# Substitutions in an Antibody Fv Against GlpE

The target is the thiosulfate sulfurtransferase GlpE from Cloacibacterium.

Target sequence: MKSICPNTFQTMINETIQLVDVRERYEFELYKMGLPIVENIPFSEIEELWSHFDADKKIVLVCNNSVRSKSVAKYLEDRDFNQIYYLEGGLVKWQQNDLPLLGNPPEIISHSLSITGECSN

Starting antibody Fv (VH and VL, each numbered sequentially from its first residue): VH: EVQLVESGGGLVQPGGSLRLSCAASGFDLDDDIIHWVRQAPGKGLEWVAVVDDDEIFKNYADSVKGRFTISADTSKNTAYLQMNSLRAEDTAVYYCSREQYTVKELRNYWGQGTLVTVSS VL: DIQMTQSPSSLSASVGDRVTITCRASQDIGDQLAWYQQKPGKAPKLLIYSASKLQSGVPSRFSGSRSGTDFTLTISSLQPEDFATYYCQQDDDGINPWTFGQGTKVEIK

Modelled complex:
Amino acid sequence: MKSICPNTFQTMINETIQLVDVRERYEFELYKMGLPIVENIPFSEIEELWSHFDADKKIVLVCNNSVRSKSVAKYLEDRDFNQIYYLEGGLVKWQQNDLPLLGNPPEIISHSLSITGECSN
Amino acid sequence: EVQLVESGGGLVQPGGSLRLSCAASGFDLDDDIIHWVRQAPGKGLEWVAVVDDDEIFKNYADSVKGRFTISADTSKNTAYLQMNSLRAEDTAVYYCSREQYTVKELRNYWGQGTLVTVSS
Amino acid sequence: DIQMTQSPSSLSASVGDRVTITCRASQDIGDQLAWYQQKPGKAPKLLIYSASKLQSGVPSRFSGSRSGTDFTLTISSLQPEDFATYYCQQDDDGINPWTFGQGTKVEIK
Repeated sequence: MKSICPNTFQTMINETIQLVDVRERYEFELYKMGLPIVENIPFSEIEELWSHFDADKKIVLVCNNSVRSKSVAKYLEDRDFNQIYYLEGGLVKWQQNDLPLLGNPPEIISHSLSITGECSN
Repeated sequence: EVQLVESGGGLVQPGGSLRLSCAASGFDLDDDIIHWVRQAPGKGLEWVAVVDDDEIFKNYADSVKGRFTISADTSKNTAYLQMNSLRAEDTAVYYCSREQYTVKELRNYWGQGTLVTVSS
Repeated sequence: DIQMTQSPSSLSASVGDRVTITCRASQDIGDQLAWYQQKPGKAPKLLIYSASKLQSGVPSRFSGSRSGTDFTLTISSLQPEDFATYYCQQDDDGINPWTFGQGTKVEIK
């Protein structure tokens, strides 16, 4: 799998991709990426729902940072998925780059959490 | 065998500094989260800070923010907690904890702790 | 911040008793709750994660459950090695601080 910076991901959005938020349902209901293609497959249900991932598409995984999305990426690679990406810095970095969010995100970004590094490209 | 060993605790005066280390053995820090948790004598557990192995994210408890800095060095398989401007209320046993999230399980490890005493 | 209200603060029980400890979250946290055991002079030990999942190597007499924002740790038949302090803990993937309950000391009657 590969990490993808939020700004680099913007160049990928015009491709045929599957964009999956792997946070739990209550988190997805509180706030999510402001992109109509985003779907939620909760981390706790991945073992039951992994067949809902399309192995013929590029799959981009998202969580609040990258912890759960990396873990799902590894799980899918063991199951012959070959086009797996995860969003570097997750929704925190997404928000720090002024990219669209819907809902009511917590204010952690304002004082408690640090995400380092710009896009490496 | 997976082990975490904290070191760097000791006696320090108020306003002083200490650097704690959490050395991992039997596993690499790759794709792991390292936490520091402290426990004052006779008190409950208090989360202090978190870092991932690539330092993509860090977070701190409000009680230590601006005074403590967490870091990770994967080449040394070690996490650190730099503690500055120490106060008496920072007196505690400091534990490091490693978590590895997988779809099938949570792997969770704790060190045995290192004592920090802040006293005149 | 999420607050975890744990009760009782202590209890006395005999070997063989069924013990329940409760923890309430100040907001919806889904199943993102863990239970820890700690003995004097030792590091905490994870018992239950994701509200109800038993950690590897933990005896099956321990179980966890959730009803909304209320979480319960149950020890079905207390053993001598179970006299300890128990903590609930809200676990987020690094966005919110970890929050521990105040602890429940389980003492021999």

Structures and outcomes alike were computed: the verdicts reflect predicted interface quality, and no experiment stands behind them.

## Round 1: VH F57L + V103G

The prediction was that VH F57L + V103G greatly weakens binding, so the starting design remained the parent, the best design so far. In CDR-H3, VH Val103 had packed against target Phe43, Ile46, Glu47, Val72 and Tyr75; Gly103 kept only slight contact with Phe43 and Ser44. In CDR-H2, Phe57 had covered target Asn65, Val67 and Leu113, and Leu57 only grazed Asn65 and Leu113. Both substitutions removed side-chain bulk, which probably left apolar target surface uncovered. Their separate shares are unknown.

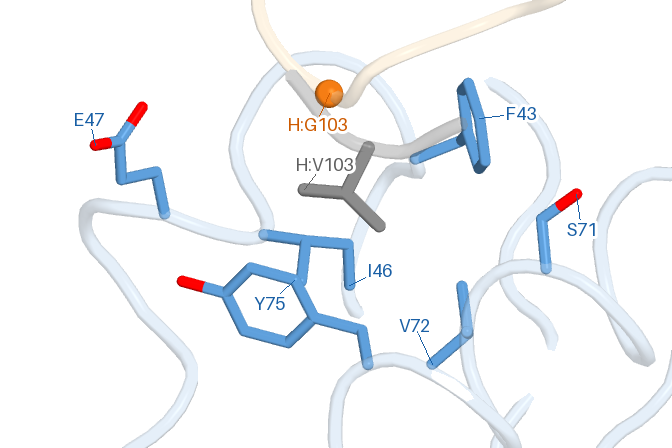
VH V103G near target Phe43, Ile46, Glu47, Ser71, Val72 and Tyr75, with the old side chain gray, the new one orange and the target's residues blue. Dashes in these pictures mark polar contacts in a single prediction; the text counts only contacts that most of the models share.

## Round 2: VL G30Y + G94V

Following VL G30Y + G94V, predicted binding to the target was enhanced, and the variant became the new parent. In CDR-L1, Gly30 had made only slight contact with target Tyr26; Tyr30 packed against Tyr26 and Leu30. In CDR-L3, position 94 still touched target Asn65 and Leu113 only lightly. The new aromatic contact is a plausible source of the gain, but the two changes were not separated.

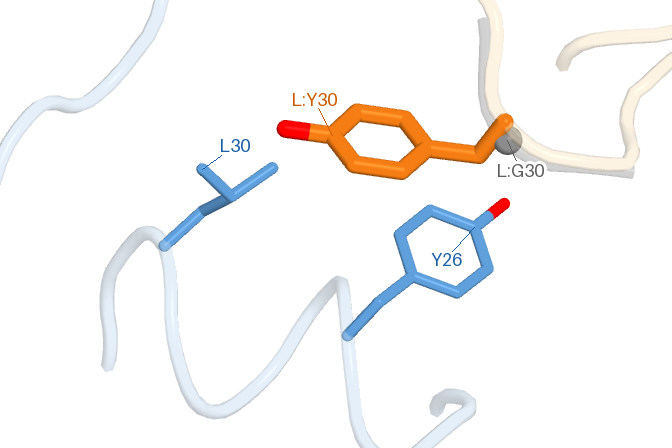
VL G30Y beside target Tyr26 and Leu30, with the old binder laid onto the new pose.

## Round 3: VH I33Q + VL Y30R + VL D93E

Against the target, the VH I33Q + VL Y30R + VL D93E variant was predicted to be a worse binder than the parent, which was kept. In CDR-L3, VL Asp93 had formed a salt bridge with target Arg68 and packed on Asn64. Glu93 kept the hydrogen bond to Asn64 but lost both of those contacts, while still lying near the like-charged Glu27. VL Arg30 kept Tyr26 but lost Leu30, and VH Gln33, in CDR-H1, still packed on Val67. The lost salt bridge may have contributed: the same charge on a longer side chain did not preserve it.

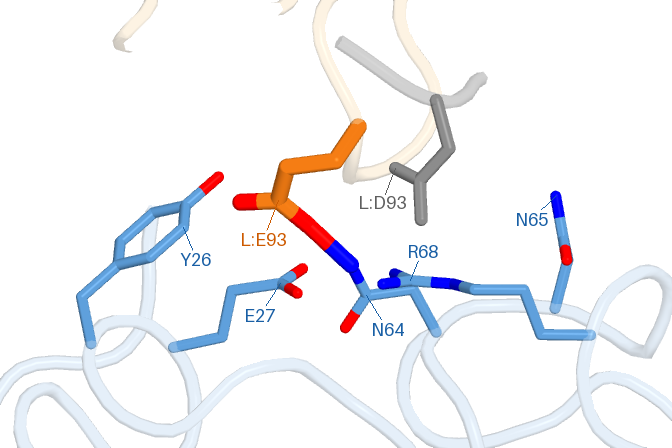
VL D93E near target Tyr26, Glu27, Asn64, Asn65 and Arg68.

## Round 4: VH D31Y + Y101F + VL V94L

The predicted binding verdict for VH D31Y + Y101F + VL V94L was steady, and the parent was retained. In CDR-H1, VH Asp31 had packed on target Lys70 and Lys74 and formed a salt bridge with Lys74. Tyr31 gave up the salt bridge but packed on both lysines and Met1. In CDR-H3, Phe101 kept the packing on Val67 and the hydrogen bond from its own backbone to Ser71. VL Leu94 packed on Asn65. New packing may have offset the lost charge pair.

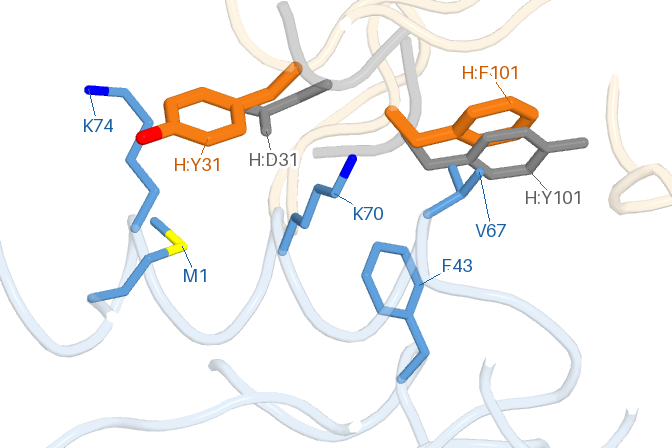
VH D31Y and Y101F near target Met1, Phe43, Val67, Lys70 and Lys74.

## Round 5: VH V103T + VL Y30F + VL V94M

Engagement of the target by the VH V103T + VL Y30F + VL V94M variant was predicted to wane, so the parent stood. VH Thr103 gained a hydrogen bond to target Glu47 and still packed on Ile46, Glu47 and Tyr75, but lost Val72. VL Phe30 kept Tyr26 and Leu30, and VL Met94 still made only slight contacts. One possible reason is that threonine, more polar than valine, suited the largely apolar pocket less well.

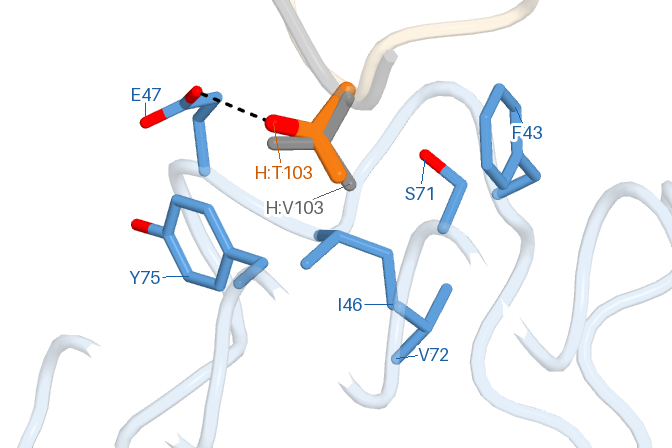
VH V103T near target Phe43, Ile46, Glu47, Ser71, Val72 and Tyr75.

## Round 6: VH D54S + E55R + K104N

The computed expectation was that VH D54S + E55R + K104N weakens binding; the parent was unchanged. In CDR-H2, VH Asp54 had formed a salt bridge with target Lys70, whereas Ser54 only brushed Ser66. Arg55 made a hydrogen bond to Thr116 through its own backbone. In CDR-H3, Asn104 exchanged lysine's packing on Glu47 for a hydrogen bond. The loss of the charge pair at position 54 is a likely contributor, since serine carries no charge.

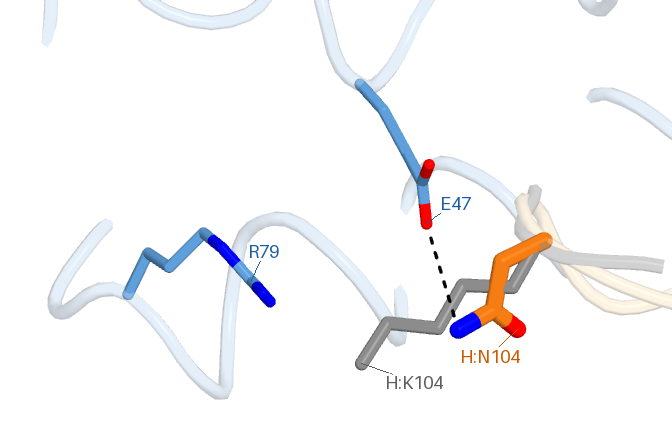
VH K104N near target Glu47 and Arg79.

## Round 7: VH D31N + F57M + Y101I

Following VH D31N + F57M + Y101I, predicted binding to the target was enhanced, and this variant became the parent. VH Asn31 lost the salt bridge with target Lys74 but made hydrogen bonds to the backbone of Val67 and to Ser71, while still packing on Lys70. Met57 packed on Asn65 and Leu113 instead of Leu113 and Ile115. Ile101 kept Val67 and the backbone hydrogen bond to Ser71, and added Phe43. The new polar and apolar contacts fit the gain, though no single substitution can claim it.

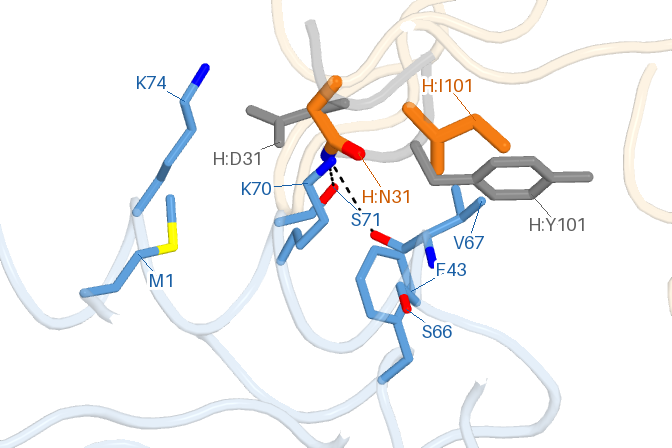
VH D31N and Y101I near target Met1, Phe43, Ser66, Val67, Lys70, Ser71 and Lys74.

## Round 8: VL Q32E + N96S + P97L

Against the target, the VL Q32E + N96S + P97L variant was predicted to be a better binder than the parent, and it took that place. In CDR-L1, VL Glu32 kept the hydrogen bond to target Tyr26 but now lay near Glu27, a like charge. In CDR-L3, Ser96 made slight contact with Asn65, and Leu97, like Pro97, made no steady contact. These direct contacts do not explain the improvement.

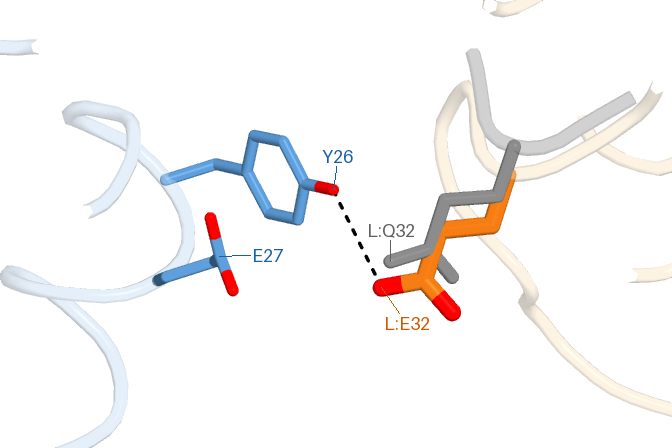
VL Q32E near target Tyr26 and Glu27.

## Round 9: VH N31E + N59M + VL E32R

The predicted binding verdict for VH N31E + N59M + VL E32R was worsened, and the parent was kept. VH Glu31 lost asparagine's contacts with target Val67, Lys70 and Ser71, leaving slight touches on Met1 and Lys74. In CDR-H2, Met59 still packed on Ser112 and Leu113 but lost the side-chain hydrogen bond to the backbone of Leu113. VL Arg32 kept its hydrogen bond to Tyr26. Lost polar contacts at VH 31 and 59 probably mattered; methionine cannot replace asparagine's hydrogen bond.

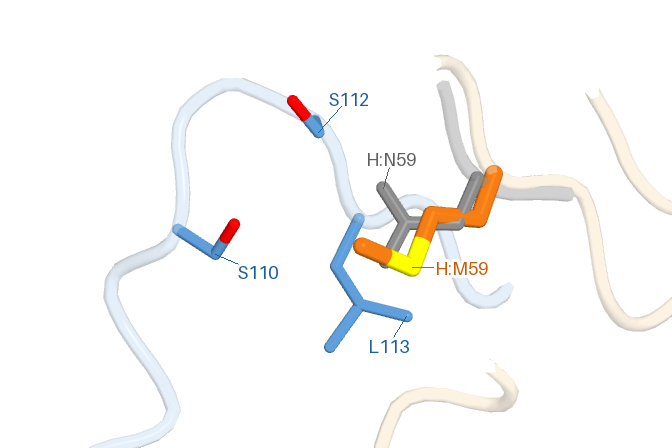
VH N59M near target Ser110, Ser112 and Leu113.

## Round 10: VH I33W + E55D + Q100K

Engagement of the target by the VH I33W + E55D + Q100K variant was predicted to persist unchanged, and the parent stayed in place. VH Trp33 kept target Val67 and added Asn65. Asp55 lost the backbone hydrogen bond to Thr116, and Lys100, in CDR-H3, lay near the like-charged Lys74. Elsewhere, VH Asp53 lost its salt bridge with Lys70. Gains and losses may have balanced.

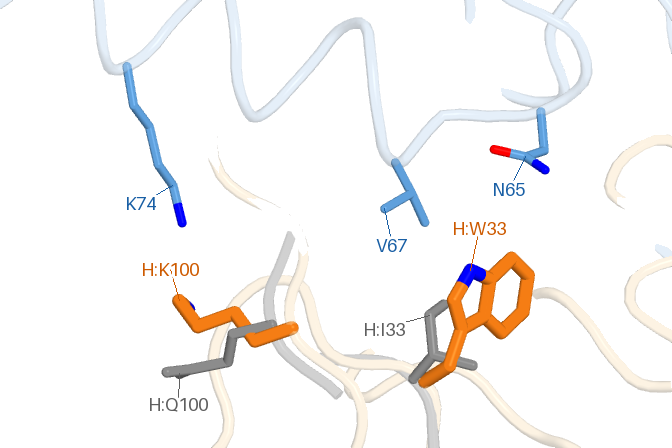
VH I33W and Q100K near target Asn65, Val67 and Lys74.

## Round 11: VH I33W + T102L + VL I95T

The prediction was that VH I33W + T102L + VL I95T weakens binding, so the parent was not replaced. VH Trp33 again packed on target Asn65 and Val67, and the Asp53 salt bridge with Lys70 was again absent. Leu102, in CDR-H3, touched Phe43 and Ser71 as lightly as threonine had. In CDR-L3, VL Thr95 barely reached Leu113, where Ile95 had packed. That smaller apolar contact may have contributed.

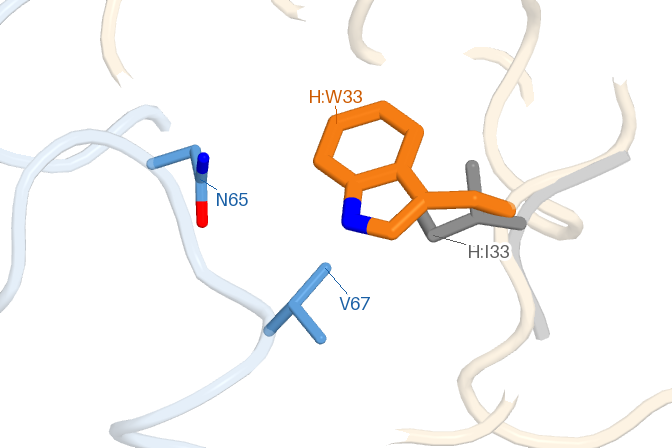
VH I33W near target Asn65 and Val67.

## Round 12: VH M57W + N59L + I101Y

Following VH M57W + N59L + I101Y, predicted binding to the target was reduced, and the parent was retained. VH Trp57 spread over target Asn65, Gly89, Val92, Leu113 and Ile115, where Met57 had packed on Ile115 alone. Leu59 kept its packing but lost the hydrogen bond to the backbone of Leu113, and Tyr101 lost Phe43. Leucine's inability to replace that hydrogen bond may help explain why added packing was not enough.

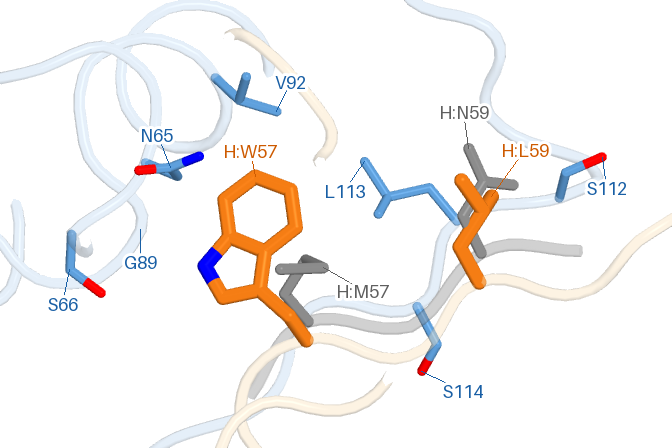
VH M57W and N59L near target Asn65, Ser66, Gly89, Val92, Ser112, Leu113 and Ser114.

## Round 13: VH D54W + N59Y + VL V94W

Against the target, the VH D54W + N59Y + VL V94W variant was predicted to be a worse binder than the parent, which remained. VH Trp54 packed on target Lys70 but lost aspartate's salt bridge. Tyr59 kept Leu113, but not Ser112 or the hydrogen bond. VL Trp94 covered Tyr31, Asn64, Leu91, Val92 and Pro106, giving up Ile108. The lost polar contacts in VH may have outweighed the larger aromatic surface.

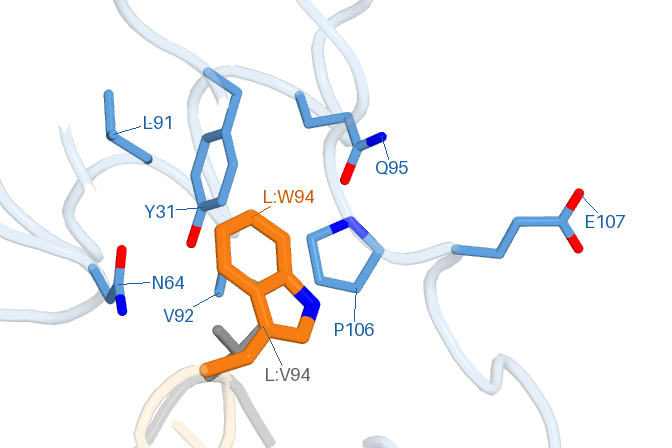
VL V94W near target Tyr31, Asn64, Leu91, Val92, Gln95, Pro106 and Glu107.

## Round 14: VH I56T + VL D91N

The predicted binding verdict for VH I56T + VL D91N was steady, and the parent was kept. In CDR-H2, VH Thr56 still packed on target Thr116 and kept the backbone-to-backbone hydrogen bond there, though a second backbone hydrogen bond was lost. In CDR-L3, VL position 91 had no steady contact before or after. The retained contacts fit the result.

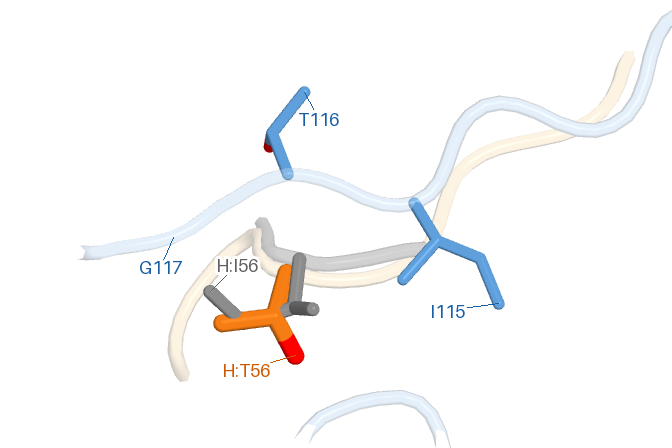
VH I56T near target Ile115, Thr116 and Gly117.

## The final design

The best design overall was the one from round 8, predicted to be far better than the start. It combines VH D31N + F57M + Y101I with VL G30Y + Q32E + G94V + N96S + P97L.

Final sequence: VH: EVQLVESGGGLVQPGGSLRLSCAASGFDLDNDIIHWVRQAPGKGLEWVAVVDDDEIMKNYADSVKGRFTISADTSKNTAYLQMNSLRAEDTAVYYCSREQITVKELRNYWGQGTLVTVSS VL: DIQMTQSPSSLSASVGDRVTITCRASQDIYDELAWYQQKPGKAPKLLIYSASKLQSGVPSRFSGSRSGTDFTLTISSLQPEDFATYYCQQDDDVISLWTFGQGTKVEIK

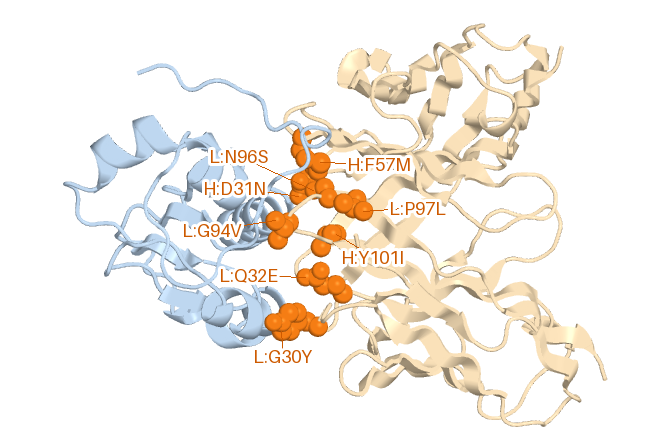
The whole final complex, with the target pale blue, the binder pale orange and the side chains that differ from the start as orange spheres.

## What this target wants from a binder

The predictions favor a compact apolar side chain at VH 103, facing target Phe43, Ile46, Val72 and Tyr75: valine outlasted glycine and threonine, though always in combined changes. They also favor acids opposite the target's basic residues, with VH Asp54 near Lys70 and VL Asp93 near Arg68. Every variant that replaced either one fared worse, again alongside other changes.

Asparagine suits VH 59, where methionine, leucine and tyrosine all lost the hydrogen bond to Leu113's backbone and all appeared in weaker variants. Asparagine at VH 31 is also favored, with glutamate a poor substitute. Tyrosine at VL 30 is supported by its packing on Tyr26 and Leu30, but phenylalanine kept those contacts in a weaker variant, so packing is not the whole story.

Size alone is a poor guide. Tryptophan at VH 57 or VL 94 added contacts within weaker variants, while methionine and valine, respectively, remained in the best design. VH 56 appears more tolerant, since threonine preserved its main contacts. The benefit of the round 8 changes remains unexplained. The safest course is to preserve the VH 103 packing, the two acids and the VH 59 hydrogen bond, and to avoid trading them for bulk.